# Mutational analysis of an antibody Fv against GpW

The target is the GpW protein from Hyphomicrobiales: MSVDWTNPCARAAALRTAYFELLSGAGEVSIRHRSGETDREVSFAASDLGRLRQEMQSAEDACLVVSGRAPIRRRGSISAGRM

The starting Fv, numbered sequentially along each chain, is: VH: EVQLVESGGGLIQPGGSLRLSCAASGLILGIYLMSWVRQAPGKGLEWVSVIVSESKKYYADSVKGRFTISRDNSKNTLYLQMNSLRAEDTAVYYCARIFPALDSWGQGTLVTVSS VL: DIQMTQSPSSLSASVGDRVTITCQASQDGSRYLNWYQQKPGKAPKLLIYDISTLYTGVPSRFSGSGSGTDFTFTISSLQPEDIATYYCQQVRNGKITFGQGTRLEIK

A model of the two together, with the target as the first chain:
């Protein structure tokens, strides 16, 4: 089953599932995903754990943005005119 | 800034039921691995359950068939439904996030199962 | 099922001492072994994940090592605030397992 990679929340969920499978002792996990007409597969082995965590964090951040939750705020830093 | 707050603990008789809640703020609970961990008074940590997705939930053997982990993403809340409670279920129950490991914990809620 | 056995179950040490706690898995383990600190009345805190990686904000006197079934946690120079119970933890086949804990006290 192919994951919609343009949807960051779906991407985060798929990466989270792969993460737990690796933590549980899987040697390698794969995600089949789709971006428009492109169908691809990404795989993660134990040596890829750091990369997987970075991709999860990126997808989680993107999911927060599209969900309208947890806007990025910086005390004393208004360079973009936002607080 | 990440806060997890457990509630719903209390005194219950053996065979009874309780539902624990874990309200999250500072994170969207539905995009993380979430877990319940318990600790009997004076004892060590014992894992209870983890939810990976709505279709992938795992339980310790000691609670399998009696406890159900779930979440309501609209309320940003994790639940533990505990049925057929026994004296050995007496513990402080923590909810926690897994990323990279159990990195964010609530303060715990006490469940006492006693006749 | 994986069982995690910590040694020792308790120990006393002086401020400044090097402290070593071991964790042994009943089966050939993974590199995803984690260590936690718990002070009385408080929730546990993550110290080390993936055997040897320090979690954010954890002092460098803490370290972890090991492979296979044998893992070691070390405090290079014990401080008064390090008095706690320490737990190792691993995940296998969808199950999370903690060691029984090691209580550390000041001598």
């Amino acid at each position: 089953m192919s994951v919609d990679w343009t949807n960051p929340c779906a991407r985060a969920a798929a990466l989270r599932t792969a993460y737990f499978e690796l933590l549980s002792g899987a040697g390698e996990v794969s995600i089949r995903h789709r971006s428009g007409e492109t169908d691809r597969e990404v795989s993660f082995a134990a040596s890829d754990l750091g990369r997987l965590r970075q991709e999860m964090q990126s997808a989680e951040d993107a999911c927060l943005v599209v969900s309208g939750r947890a806007p990025i705020r910086r005390r004393g830093s208004i360079s973009a005119g936002r607080m | 800034e990440v806060q997890l707050v457990e509630s719903g603990g209390g005194l219950i008789q053996p065979g009874g039921s309780l539902r624990l809640s874990c309200a999250a703020s500072g994170l969207i609970l539905g995009i993380y691995l979430m877990s319940w961990v318990r600790q009997a008074p004076g004892k060590g940590l014992e894992w209870v359950s983890v939810i990976v997705s709505e279709s992938k939930k795992y339980y310790a053997d000691s609670v399998k068939g009696r406890f159900t982990i779930s979440r309501d993403n609209s309320k940003n809340t994790l639940y533990l439904q505990m049925n057929s409670l026994r004296a050995e279920d007496t513990a402080v129950y923590y909810c926690a996030r897994i990323f990279p490991a159990l990195d964010s914990w609530g303060q715990g809620t006490l469940v006492t199962v006693s006749s | 099922d994986i069982q995690m056995t910590q040694s020792p179950s308790s120990l006393s040490a002086s401020v400044g001492d090097r402290v070593t706690i071991t964790c042994q898995a009943s089966q050939d383990g993974s590199r995803y072994l984690n260590w936690y600190q718990q002070k009385p009345g408080k929730a546990p805190k993550l110290l080390i994940y993936d055997i040897s990686t320090l979690y954010t904000g954890v002092p460098s006197r803490f370290s972890g090592s090991g492979s296979g079934t044998d893992f070691t946690f070390t405090i290079s120079s014990l401080q008064p605030e390090d008095i706690a119970t320490y737990y190792c933890q691993q995940v296998r086949n969808g199950k999370i397992t903690f060691g029984q804990g090691t209580r550390l006290e000041i001598k």

All structures and binding outcomes are computational predictions, untested by experiment.

## 1. Heavy-chain Ile31 and light-chain Gly94

The variant combining heavy-chain isoleucine 31 to leucine with light-chain glycine 94 to tyrosine has higher predicted affinity than the starting sequence. Leu31 keeps the contacts with target Arg16, Glu60 and Cys63 and adds Leu64. Tyr94 gives up a backbone hydrogen bond to target Ser24 but lies against Phe20, Glu21 and Ser24 and hydrogen-bonds to Glu21, which loses its salt bridge with heavy-chain Lys56. Added packing at either site may explain the gain, and this design becomes the parent sequence.

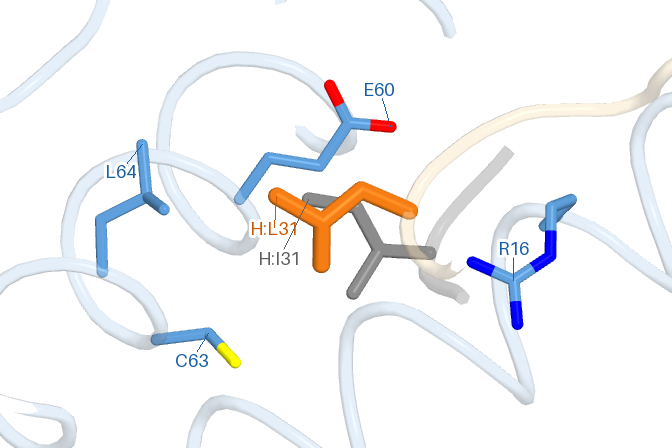
Heavy-chain isoleucine 31 (gray) to leucine (orange), with target Arg16, Glu60, Cys63 and Leu64 in blue. Only one of the repeated predictions is pictured each time, with dashes for its possible hydrogen bonds; some don't hold up in repeat predictions, and the text doesn't count them.

## 2. Heavy-chain Tyr58 and light-chain Arg92

With heavy-chain tyrosine 58 to arginine and light-chain arginine 92 to tyrosine introduced, predicted affinity falls. Tyr58 rests against target Phe20, which arginine only grazes, while light-chain position 92 remains marginal to target Ser24. Lost aromatic packing is the likelier cause.

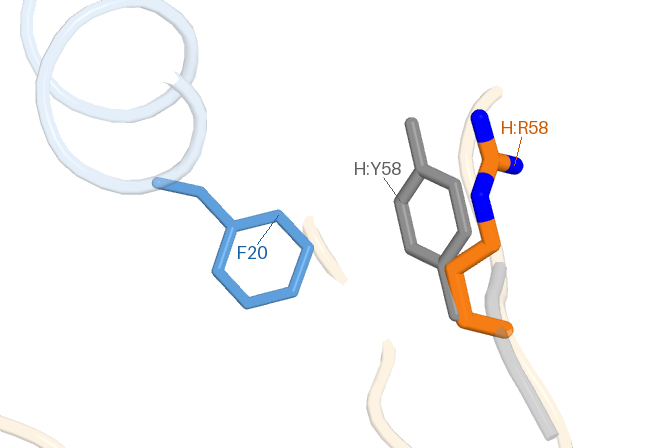
Heavy-chain tyrosine 58 to arginine, beside target Phe20.

## 3. Heavy-chain Phe99 and light-chain Tyr55

The design carrying heavy-chain phenylalanine 99 to leucine and light-chain tyrosine 55 to tryptophan is a weaker predicted binder than the parent sequence. Phe99 spans target Tyr19, Arg53, Met56 and Ile78, whereas leucine retains only Tyr19, suggesting that hydrophobicity without the ring's reach is insufficient. The light-chain mutation removes only a faint contact with target Ser77.

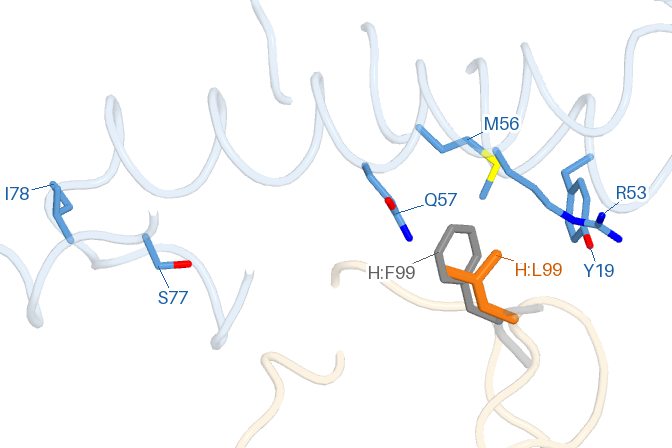
Heavy-chain phenylalanine 99 to leucine, with target Tyr19, Arg53, Met56 and Ile78.

## 4. Light-chain Asp50 and Tyr55

For light-chain aspartate 50 to asparagine together with tyrosine 55 to lysine, modelled affinity is far lower. Neutral asparagine cannot keep the salt bridge to target Arg53, and lysine finds no stable partner. The Fv shifts, and heavy-chain Val52 loses its backbone hydrogen bond to target Arg16. Removing the charge pair probably contributes heavily.

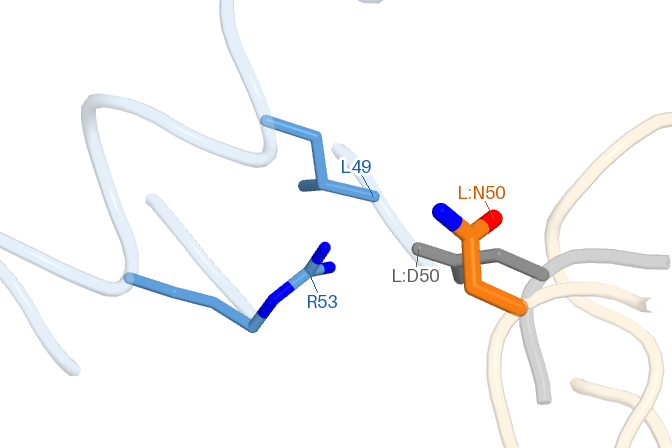
Light-chain aspartate 50 to asparagine, near target Leu49 and Arg53.

## 5. Heavy-chain Tyr58 and light-chain Val91

On mutating heavy-chain tyrosine 58 to serine and light-chain valine 91 to serine, computed affinity drops. Ser58 no longer reaches target Phe20, and Ser91 merely brushes target Leu23 and Ser24, where valine covered all three. Small polar side chains seem to leave this largely hydrophobic patch underpacked.

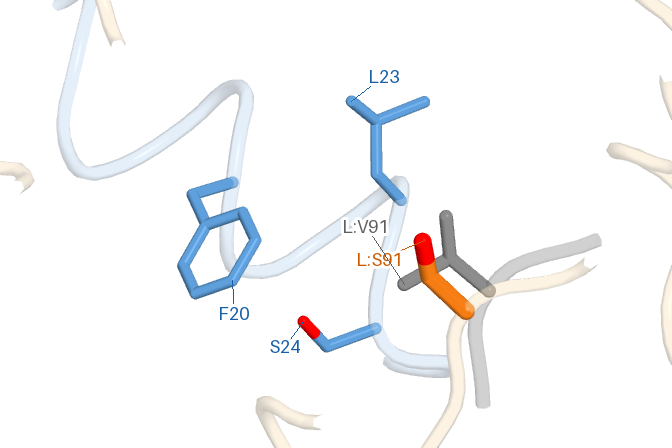
Light-chain valine 91 to serine, with target Phe20, Leu23 and Ser24.

## 6. Light-chain Tyr49 and Asn93

The variant with light-chain tyrosine 49 to arginine and asparagine 93 to serine is predicted to bind far more weakly. Ser93 preserves the backbone hydrogen bond with target Ser24. Arg49, however, replaces a ring lying against target Arg53 with a like charge, and the binding orientation changes, plausibly through repulsion.

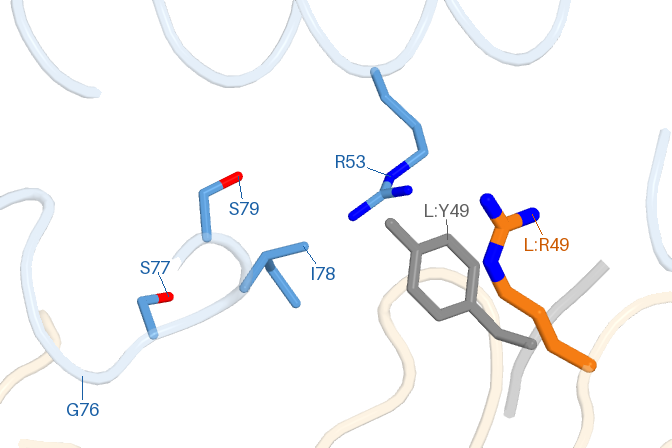
Light-chain tyrosine 49 to arginine, near target Arg53 and Gly76 through Ser79.

## 7. Heavy-chain Leu31 and light-chain Tyr94

Heavy-chain leucine 31 to isoleucine, paired with light-chain tyrosine 94 to alanine, gives lower predicted affinity. Ile31 loses target Cys63 and Leu64. Ala94 still meets target Phe20 and bonds to Ser24 through its backbone, but releases Glu21. This largely reverses the first design without separating the two positions.

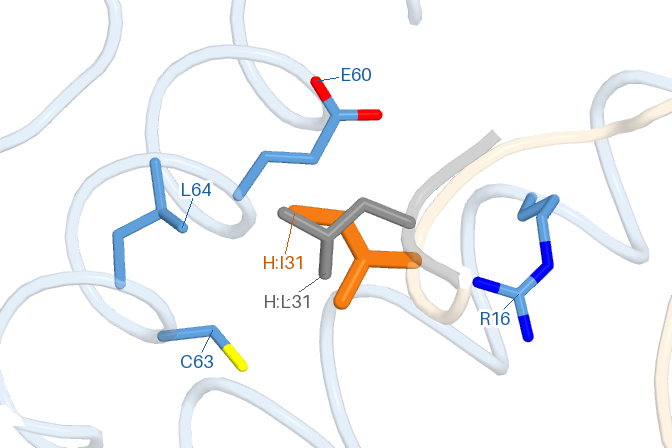
Heavy-chain leucine 31 to isoleucine, with target Arg16, Glu60, Cys63 and Leu64.

## 8. Heavy-chain Ser104 and light-chain Val91

With heavy-chain serine 104 to isoleucine and light-chain valine 91 to serine introduced, predicted affinity holds about steady, and the parent sequence is kept. Neither residue at heavy-chain 104 engages the target, while Ser91 keeps packing only with target Leu23. This tolerance suggests that losing heavy-chain Tyr58 is the greater cost in design 5.

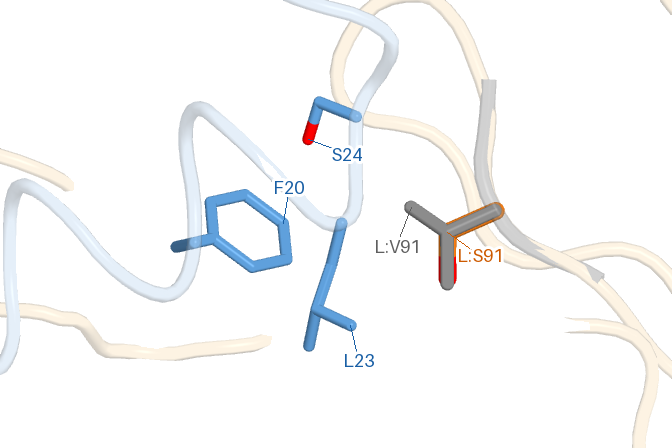
Light-chain valine 91 to serine, beside target Phe20, Leu23 and Ser24.

## 9. Heavy-chain Tyr32 and light-chain Tyr49

The design with heavy-chain tyrosine 32 to arginine and light-chain tyrosine 49 to threonine is expected to bind much like the parent sequence, and is not retained. Arg32 loses target Ile72 but forms a salt bridge to Glu60 and a hydrogen bond to Gln57. Thr49 loses contact with target Arg53. The changes may offset each other, or both may matter little.

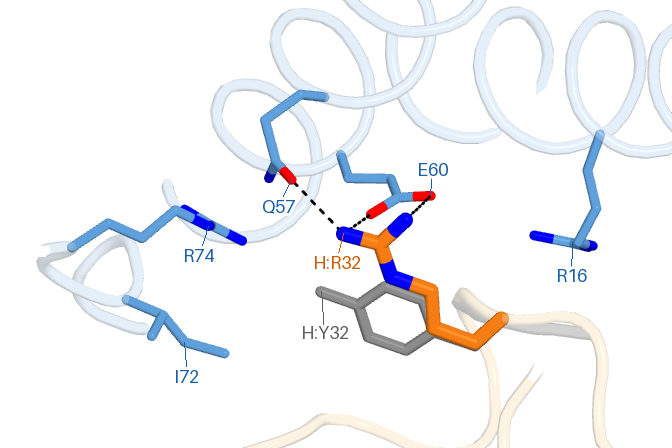
Heavy-chain tyrosine 32 to arginine, with target Gln57, Glu60 and Ile72.

## 10. Heavy-chain Phe99 and Pro100

For heavy-chain phenylalanine 99 to glutamine plus proline 100 to valine, computed affinity is lower. Val100 reproduces proline's backbone hydrogen bond to target Tyr19 and its packing against Arg53. Gln99 only skims target Tyr19 and Glu60, so the missing ring is the more probable cause.

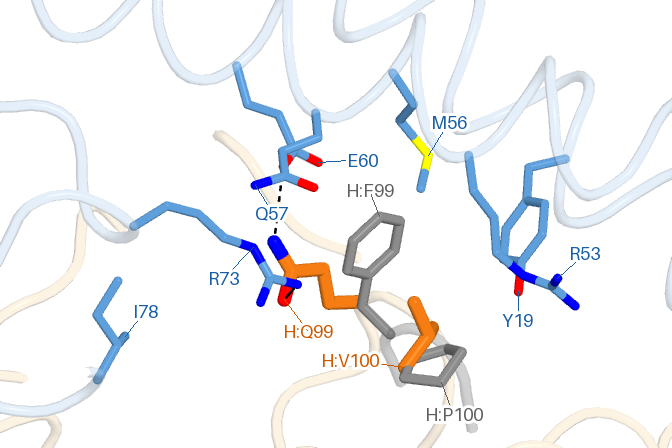
Heavy-chain phenylalanine 99 to glutamine and proline 100 to valine, with target Tyr19, Arg53, Met56 and Glu60.

## 11. Heavy-chain Tyr58 and light-chain Asp50

Once heavy-chain tyrosine 58 to leucine and light-chain aspartate 50 to lysine are introduced, modelled affinity falls sharply. Leu58 maintains contact with target Phe20, but Lys50 abolishes the salt bridge to target Arg53. As in design 4, the result points to a need for negative charge here.

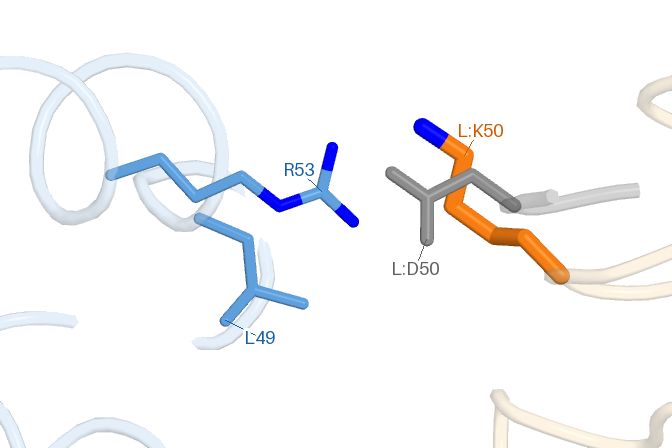
Light-chain aspartate 50 to lysine, near target Leu49 and Arg53.

## 12. Heavy-chain Phe99 and light-chain Tyr94

The variant bearing heavy-chain phenylalanine 99 to glycine and light-chain tyrosine 94 to phenylalanine is a much weaker predicted binder. Phe94 keeps the ring contacts but cannot hydrogen-bond to target Glu21. Gly99 forfeits nearly all of phenylalanine's packing, and the Fv moves, losing other heavy-chain contacts with target Arg16, Tyr19 and Glu60. The vacated space probably unsettles the interface.

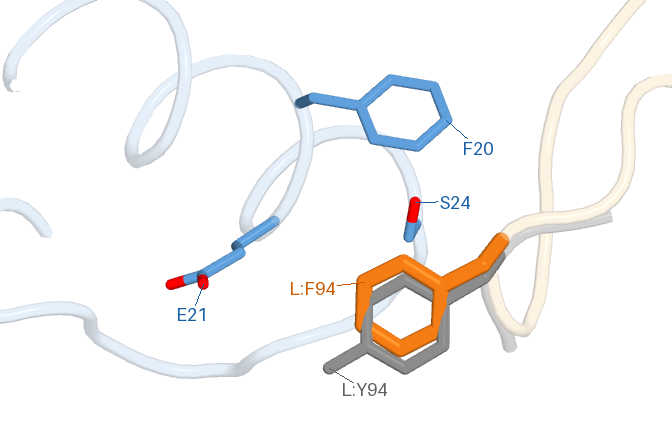
Light-chain tyrosine 94 to phenylalanine, with target Phe20, Glu21 and Ser24.

## 13. Heavy-chain Tyr32 and light-chain Tyr94

Heavy-chain tyrosine 32 to glycine with light-chain tyrosine 94 to phenylalanine gives similar predicted affinity, leaving the parent sequence in place. Gly32 sheds the packing against target Glu60 and Ile72, while Phe94 keeps its ring contacts and gains a backbone hydrogen bond to target Ser24. The Tyr94 hydroxyl appears dispensable, which implicates heavy-chain Gly99 in design 12.

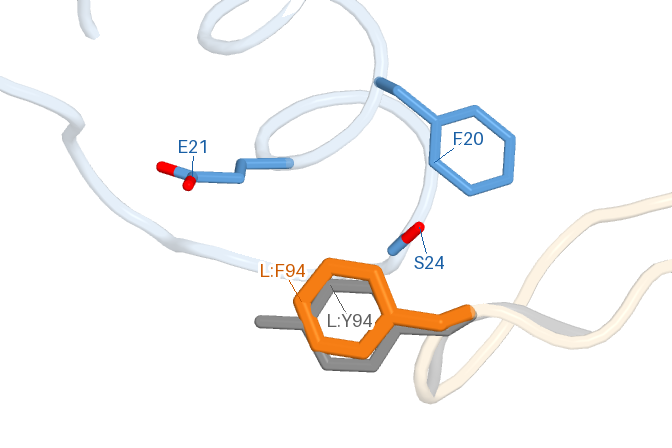
Light-chain tyrosine 94 to phenylalanine, beside target Phe20, Glu21 and Ser24.

## 14. Heavy-chain Leu31 and Tyr32

With heavy-chain leucine 31 to valine and tyrosine 32 to asparagine introduced, predicted affinity rises. Val31 leaves target Cys63 and Leu64 for Cys9, Ala12 and Ala13, keeping Glu60. Asn32 exchanges ring packing for hydrogen bonds to target Arg16 and Glu60, suiting an amide that both accepts and donates.

Nearby, heavy-chain Ile28 gains target Cys63 and a backbone hydrogen bond to Glu60, and heavy-chain Lys56 regains its salt bridge with target Glu21. These gains apparently outweigh the lost backbone bonds from heavy-chain 31 and 52 to target Arg16. Both mutations enter the parent sequence, their separate contributions unresolved.

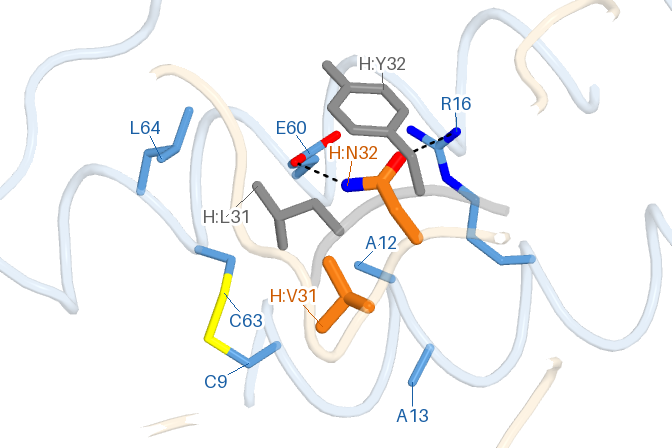
Heavy-chain leucine 31 to valine and tyrosine 32 to asparagine, with target Cys9, Ala12, Ala13, Arg16 and Glu60.

## 15. Heavy-chain Ile28 and Pro100

The design with heavy-chain isoleucine 28 to threonine and proline 100 to phenylalanine is predicted to bind more weakly than the new parent sequence. Phe100 keeps proline's contacts and adds target Met56. Thr28, however, loses target Glu60, Cys63, Leu64 and Arg69, and heavy-chain Val31 and Asn32 also release target Glu60. Ile28 may therefore anchor this loop.

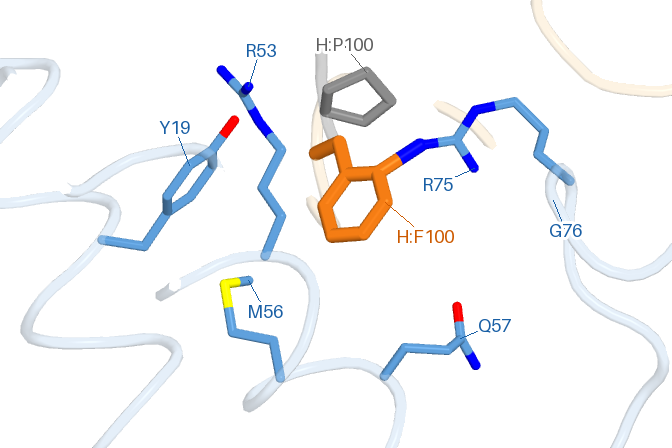
Heavy-chain proline 100 to phenylalanine, with target Tyr19, Arg53 and Met56.

## 16. Heavy-chain Phe99 and light-chain Thr56

For heavy-chain phenylalanine 99 to threonine with light-chain threonine 56 to asparagine, computed affinity is lower. Phe99 contacts target Arg16, Arg53 and Met56 in this parent sequence, whereas threonine scarcely reaches Met56. The light-chain mutation removes only a glancing contact with target Gly76, again suggesting that the ring matters most.

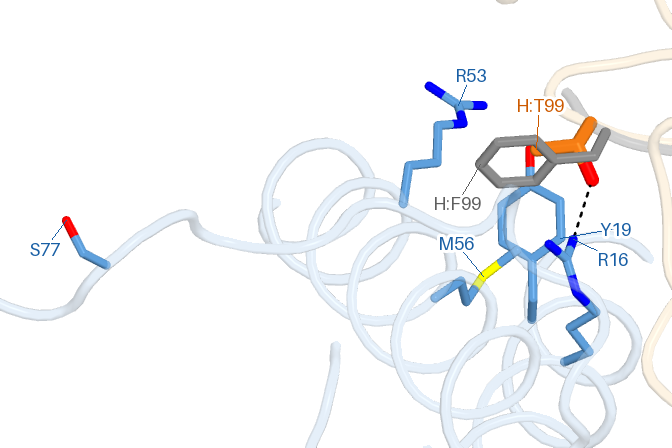
Heavy-chain phenylalanine 99 to threonine, with target Arg16, Tyr19, Arg53 and Met56.

## 17. Light-chain Leu54 and Tyr94

After mutation of light-chain leucine 54 to isoleucine and tyrosine 94 to serine, predicted affinity is essentially unchanged, and neither is retained. Ile54 loses a marginal contact with target Ser79. Ser94 replaces the ring contacts and the bond to target Glu21 with a backbone hydrogen bond to Ser24. The contacts do not fully explain why this costs so little.

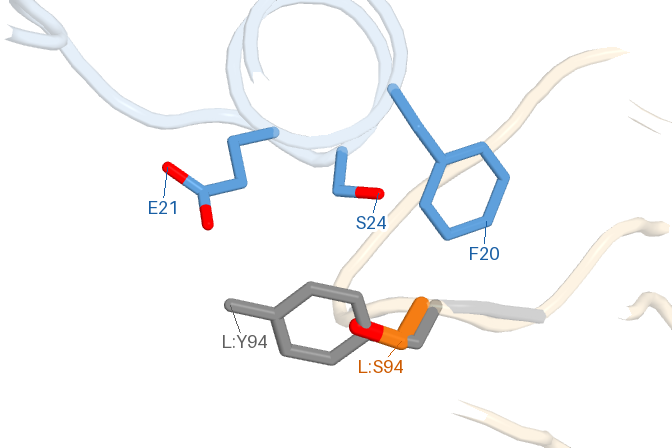
Light-chain tyrosine 94 to serine, with target Phe20, Glu21 and Ser24.

## The resulting Fv and the preferences of GpW

Design 14 is the best overall and is predicted to bind far better than the starting Fv. It carries heavy-chain isoleucine 31 to valine, heavy-chain tyrosine 32 to asparagine and light-chain glycine 94 to tyrosine.

Its sequence is: VH: EVQLVESGGGLIQPGGSLRLSCAASGLILGVNLMSWVRQAPGKGLEWVSVIVSESKKYYADSVKGRFTISRDNSKNTLYLQMNSLRAEDTAVYYCARIFPALDSWGQGTLVTVSS VL: DIQMTQSPSSLSASVGDRVTITCQASQDGSRYLNWYQQKPGKAPKLLIYDISTLYTGVPSRFSGSGSGTDFTFTISSLQPEDIATYYCQQVRNYKITFGQGTRLEIK

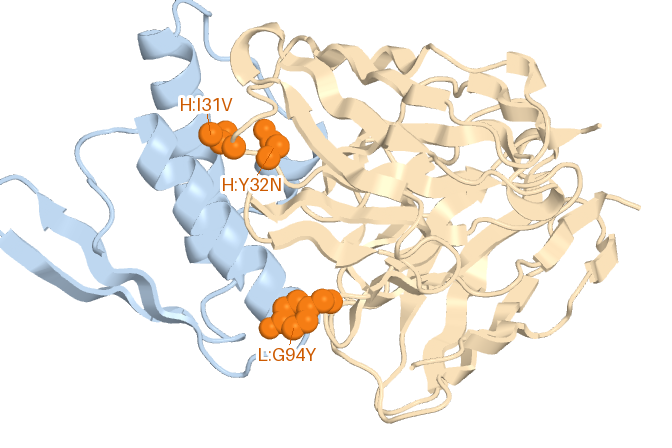
The final complex, with the target pale blue, the Fv pale orange and side chains differing from the start as orange spheres.

Around target Arg53 and Met56, the predictions favor a large aromatic residue at heavy-chain 99 and an acidic one at light-chain 50. Over target Phe20, they favor keeping the ring of heavy-chain Tyr58. Near target Arg16 and Glu60 through Leu64, they favor hydrophobic heavy-chain Ile28, with compact Val31 and hydrogen-bonding Asn32 as a pair. Light-chain 91 and 94 appear more permissive, each accepting serine in one combination.

The predictions argue against smaller side chains at heavy-chain 99, small polar ones at heavy-chain 28 or 58, and above all changes that empty heavy-chain 99, remove the light-chain Asp50 charge or place a positive charge beside target Arg53.